Client: The target is a type II toxin-antitoxin system RelE/ParE family toxin.

Target sequence: MYSLEVERSCEAVIRKRCKKNKVLREALEKKIKQVLVNPHAFKPLRAPLENTWRVHILGSFVLIYDIDEKRKVVRLLKFAHHDEAYD

Starting nanobody, numbered sequentially along its chain: EVQLVESGGGLVQPGGSLRLSCTASGMIFPNNIMGWYRQAPGNQRELAATITSDGSTNYADSVKGRFTISRDKNTVYLQMNSLKPEDTAVYYCHLRLGLGGLSLGDYWGQGTQVTVSS

Predicted starting complex, target first:
Amino acid sequence: MYSLEVERSCEAVIRKRCKKNKVLREALEKKIKQVLVNPHAFKPLRAPLENTWRVHILGSFVLIYDIDEKRKVVRLLKFAHHDEAYD
Amino acid sequence: EVQLVESGGGLVQPGGSLRLSCTASGMIFPNNIMGWYRQAPGNQRELAATITSDGSTNYADSVKGRFTISRDKNTVYLQMNSLKPEDTAVYYCHLRLGLGGLSLGDYWGQGTQVTVSS
């Protein structure tokens, strides 16, 4: 099982979006636990976002993370609505 | 795996003091809450004290003013003063891992016996 790190901006979005949305909070909790058990089980992103992975939450949100294999750490980089995740 | 190692329990007379310690080891991330719970025979496990990674504390009413929780990174301490027979219990160290209001794991120590008896 991997340890977890989170970018400060990502944590703030999680807190804000999940504060009054129990369904989203529980779905995100479940998915993060799955990622920590096997972070390579999900689909990696291609260039230019190589070495990052994306998982969907309830079909409308995305969670983007990377993996530091040396330290066994999953780092949460972004949590956003699917339409807002586009650069 | 996360492991919690407790120490400092024992037998003490009423009015005495004990200091419990607990060290968490393993894959622990920075945002966490550590604490002490206690369970007397025949009772439910109840909160005694918690402390967040940024130092915010919370105490059960039954121990306020007598117990002090503190921490240094992943080691938590409980200073127990003015001990009473009703403080007799098994004391369990607890670690809660979370972030952004999410709950991502709960870990418990094996427990350490505290007995207050004349």

Consultant: None of these binders has been made or tested, so every structure and outcome here is a prediction.

Client: What does G100D do in the binder's CDR3?

Consultant: It is predicted to be very harmful. G100 hydrogen-bonds through its backbone to target E11, whereas the variant has no reliable binding pose. Aspartate may be repelled by that glutamate, or may restrict a backbone shape that glycine allows.

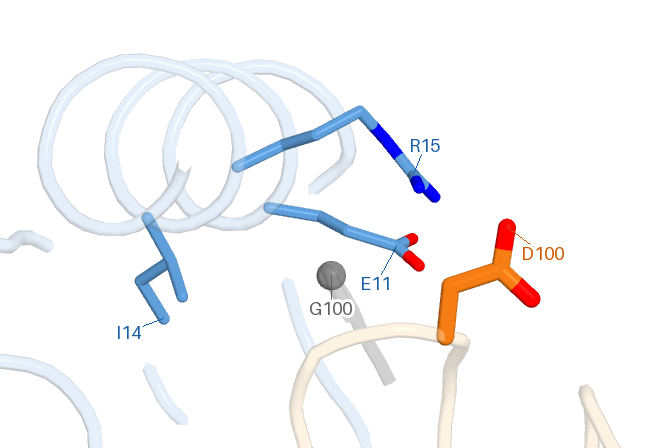
G100D overlaid on the parent's pose near target E11, I14 and R15, with the old side chain gray, the new one orange and target residues blue. Dashes in these pictures mark polar contacts in a single prediction; only those that persist from model to model count as bonds in the text.

Client: And G101R/L102Y, just along the loop?

Consultant: This variant ranks far lower and cannot be placed confidently. In the parent, G101 grazes target R15 and R25, while L102 nestles against target I14, C18, R25, L28 and E29. Charge repulsion at 101 or crowding at 102 could be responsible.

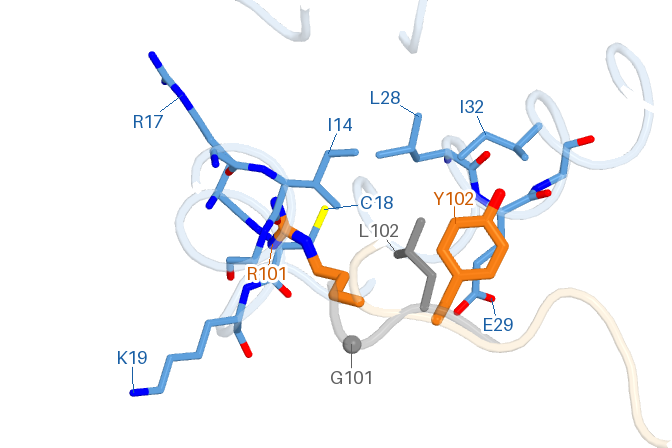
G101R/L102Y overlaid on the parent's pose, with target residues including I14, R15, C18 and L28.

Client: How does G100S/L102F fare?

Consultant: It is far inferior by the score, with no dependable pose. Phenylalanine keeps position 102 hydrophobic, but its rigid ring may not fit where leucine does. Replacing the glycine that bonds to target E11 could matter as much.

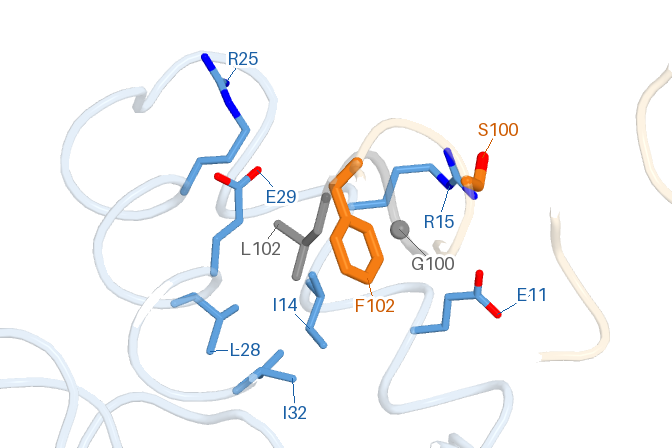
G100S/L102F overlaid on the parent's pose near target E11, I14, L28 and E29.

Client: What about I28F/G100H?

Consultant: The pair is predicted to destabilize the complex greatly, leaving its arrangement uncertain. Binder I28, in CDR1, has no lasting target contact to lose. Suspicion therefore falls on replacing G100, though the two substitutions are not separated.

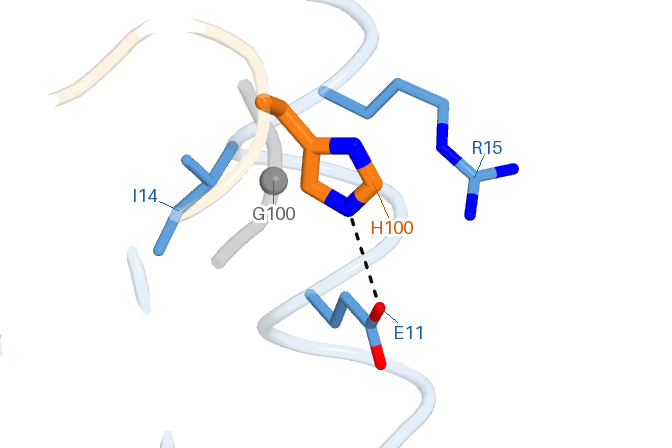
G100H beside target E11, I14 and R15.

Client: What happens with N31K/L102Y?

Consultant: It ranks much lower, and no convincing pose emerges. Binder N31, in CDR1, hydrogen-bonds to target E11. Lysine might pair with that acid but would also approach target R15, and tyrosine again puts a ring in place of the well-packed L102.

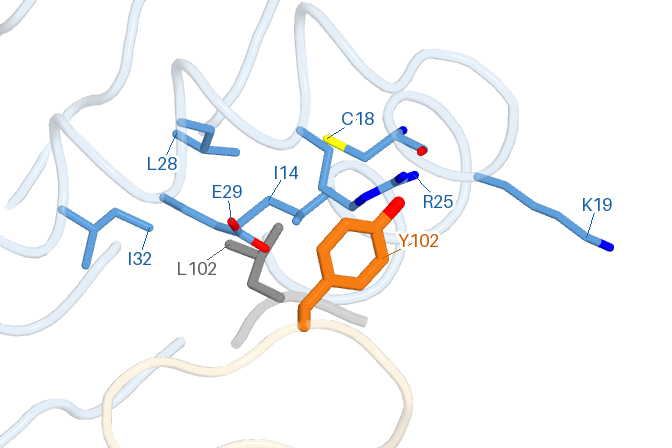
L102Y overlaid on the parent's pose near target I14, C18, R25 and L28.

Client: And I28K/I33T, both in CDR1?

Consultant: This is predicted to be helpful, and it becomes the parent. Unlike isoleucine, K28 forms backbone hydrogen bonds to target S3 and L4, the latter main chain to main chain, although binder M27 loses contact with target Y2. Position 33 has no persistent target contact before or after. Better alignment of CDR1 along the target's strand may explain the gain, but neither substitution can be credited alone.

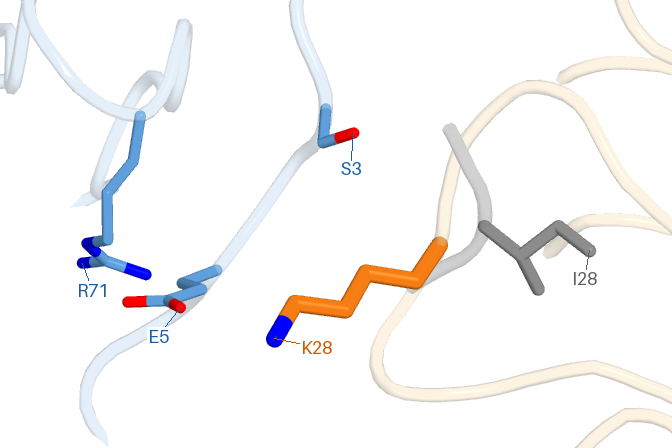
I28K beside target S3, E5 and R71.

Client: What does P30Y/L99E do to that parent?

Consultant: It is predicted to be strongly harmful, and the pose becomes unreliable. Binder P30 rests on target L4, and binder L99 on target V6 and E11. Glutamate would bring a charge against hydrophobic surface and another acid, while losing proline may loosen CDR1.

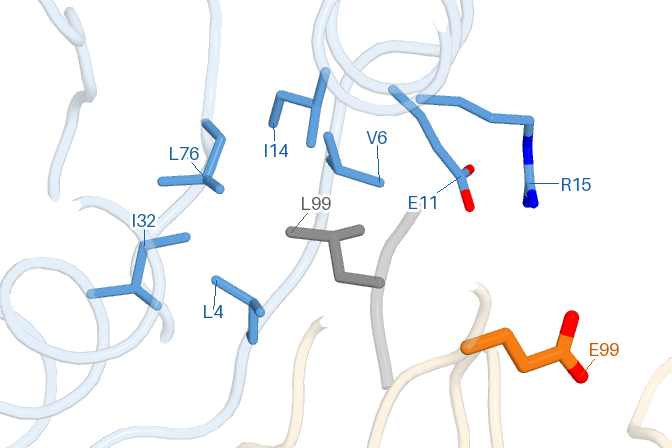
L99E overlaid on the parent's pose near target L4, V6, E11 and L76.

Client: How about L99N/G101A?

Consultant: By the score it is much inferior, with no trustworthy placement. Asparagine is uncharged but still polar, so it probably cannot replace leucine against target V6. Alanine may also constrain the loop where G101 skims target R15 and R25.

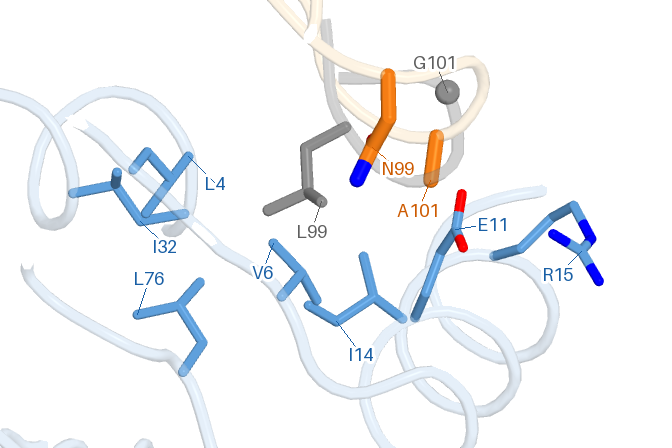
L99N/G101A with target residues including V6, E11, I14 and R15.

Client: And G100Y/S103N?

Consultant: It ranks lower. Y100 leans on target R15, but glycine's bond to target E11 is gone, and binder L102 loses target C18. N103 keeps serine's backbone bond to target E29. A large side chain can thus be accommodated at 100, seemingly at the cost of the loop's fit.

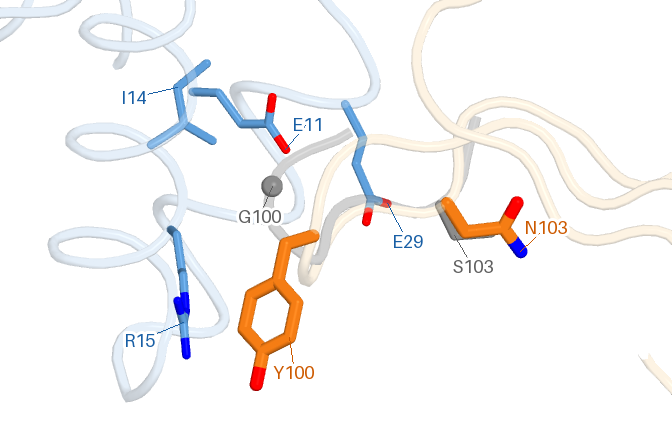
G100Y/S103N beside target E11, I14, R15 and E29.

Client: What does N31E do alone?

Consultant: It is predicted to stabilize the complex and is carried forward. Asparagine's hydrogen bond to target E11 gives way to a salt bridge with target R15. That attraction may outweigh the cost of sitting near the like charge of E11.

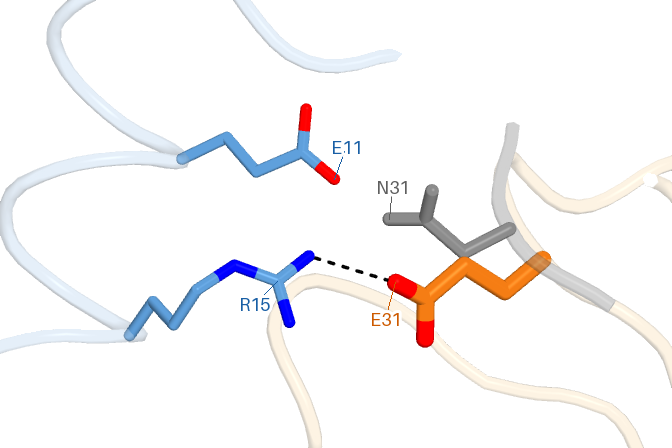
N31E beside target E11 and R15.

Client: And then E31S/L97V?

Consultant: This variant is superior by the score and becomes the parent. S31 has no steady target contact, giving up both the salt bridge to target R15 and the closeness to target E11. Position 97, in CDR3, makes no regular target contact with either residue. Relieved repulsion or a change in loop support could help, but the contacts do not settle it. The salt bridge is apparently dispensable.

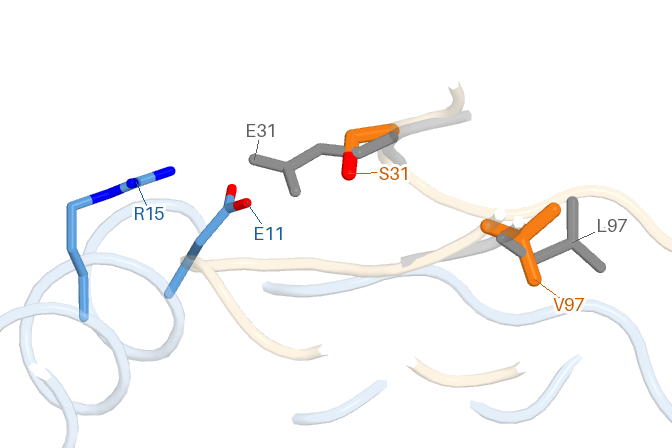
E31S/L97V, with target E11 and R15.

Client: What about F29V/P30R in CDR1?

Consultant: It is predicted to destabilize the complex substantially. Binder F29 covers target L4 and L36, whereas valine reaches only L4. P30 lies along target L4, E5 and V6, but arginine merely brushes E5. Binder K28 gains contact with target M1, yet binder M27 loses target M1 and Y2, and binder L99 loses target L76. The hydrophobic packing seems to loosen across both loops.

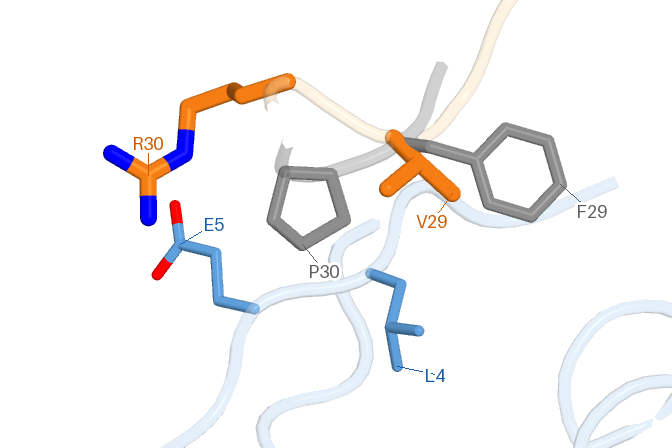
F29V/P30R near target L4 and E5, with the parent overlaid on the variant's pose.

Client: How does S103M/G105L come out?

Consultant: It ranks far below the parent and has no well-defined pose. Binder S103 bonds to target E29 through its backbone, and G105 only grazes target K33. Methionine could in principle keep that bond, as asparagine does, so added bulk or lost glycine flexibility may be the trouble.

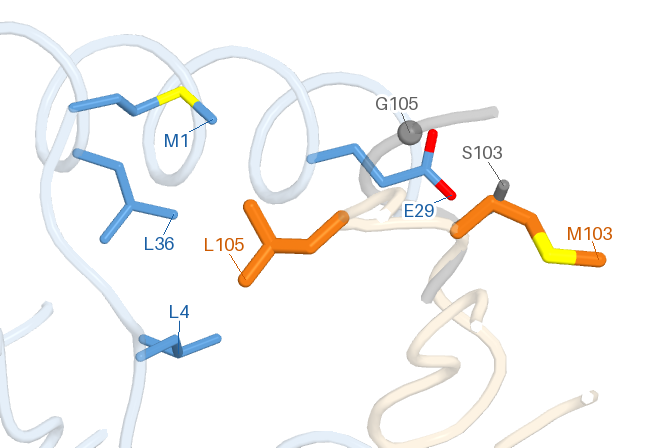
S103M/G105L with target M1, L4, E29 and L36.

Client: And G100A/L104T?

Consultant: The combination is predicted to be very harmful, with the binder's placement unresolved. Binder L104 sits against target E29 and I32, which the shorter, more polar threonine would probably cover less well. Alanine may also disturb the backbone that bonds to target E11.

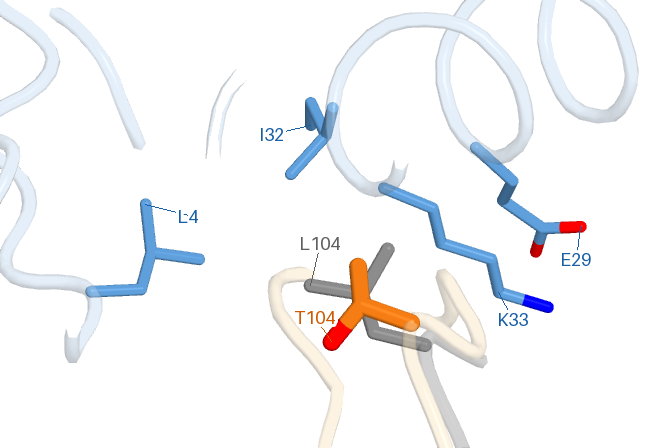
L104T near target L4, E29, I32 and K33.

Client: What does G26N/F29Y do in CDR1?

Consultant: It is far inferior by the score. N26 loses glycine's light touch on target S3, and Y29 only skims target M1, L4 and L36, where phenylalanine packs on the two leucines. Binder M27 loses target M1 and Y2, and binder K28 its bond to target S3. Either the added hydroxyl or the loss of glycine may displace the loop.

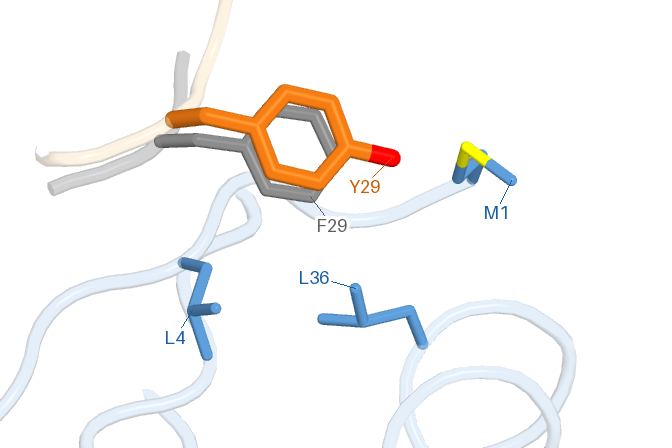
F29Y beside target M1, L4 and L36.

Client: And P30V/G100H?

Consultant: It ranks much lower, without a credible pose. The parent's P30 lines target L4, E5 and V6, and its G100 bonds to target E11. Valine is hydrophobic but lacks proline's backbone constraint, and histidine removes glycine's freedom, so both loops may suffer.

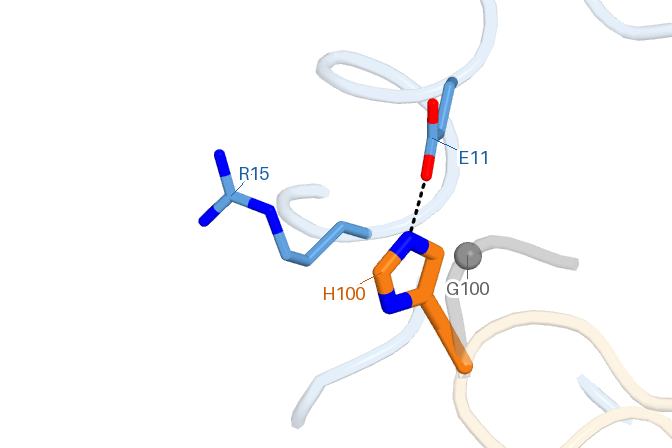
G100H beside target E11 and R15.

Client: Which design is best overall, and what does this target want?

Consultant: The best carries I28K/N31S/I33T/L97V. It ranks far higher than the start, and its predicted interface is moderately confident.

Final sequence: EVQLVESGGGLVQPGGSLRLSCTASGMKFPSNTMGWYRQAPGNQRELAATITSDGSTNYADSVKGRFTISRDKNTVYLQMNSLKPEDTAVYYCHLRVGLGGLSLGDYWGQGTQVTVSS

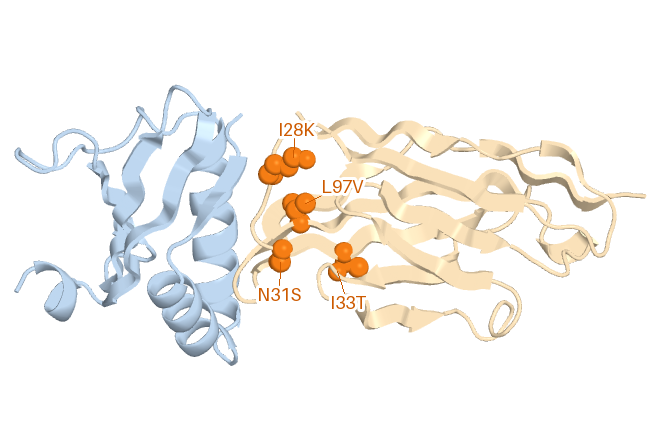
The final complex, with the target pale blue, the binder pale orange and side chains that differ from the start as orange spheres.

Consultant: The predictions favor a CDR1 that lies along the target's N-terminal strand. Binder M27 covers target M1 and Y2, K28 makes backbone bonds to target S3 and L4, F29 spans target L4 and L36, and P30 lines target L4 to V6. Position 31 can be small and need not touch the target.

In CDR3 they favor three leucines: L99 on target L4, V6, I14 and L76, L102 between the target helices bearing I14 and L28, and L104 on target E29 and I32. The backbones of binder G100 and S103 bond to target E11 and E29, respectively, and every variant replacing G100 ranks lower.

They argue against polar residues at binder positions 99 and 104, aromatic rings at 102, and replacing F29, P30 or the loop glycines. Most of these warnings rest on paired substitutions, so the blame on any single residue remains an inference.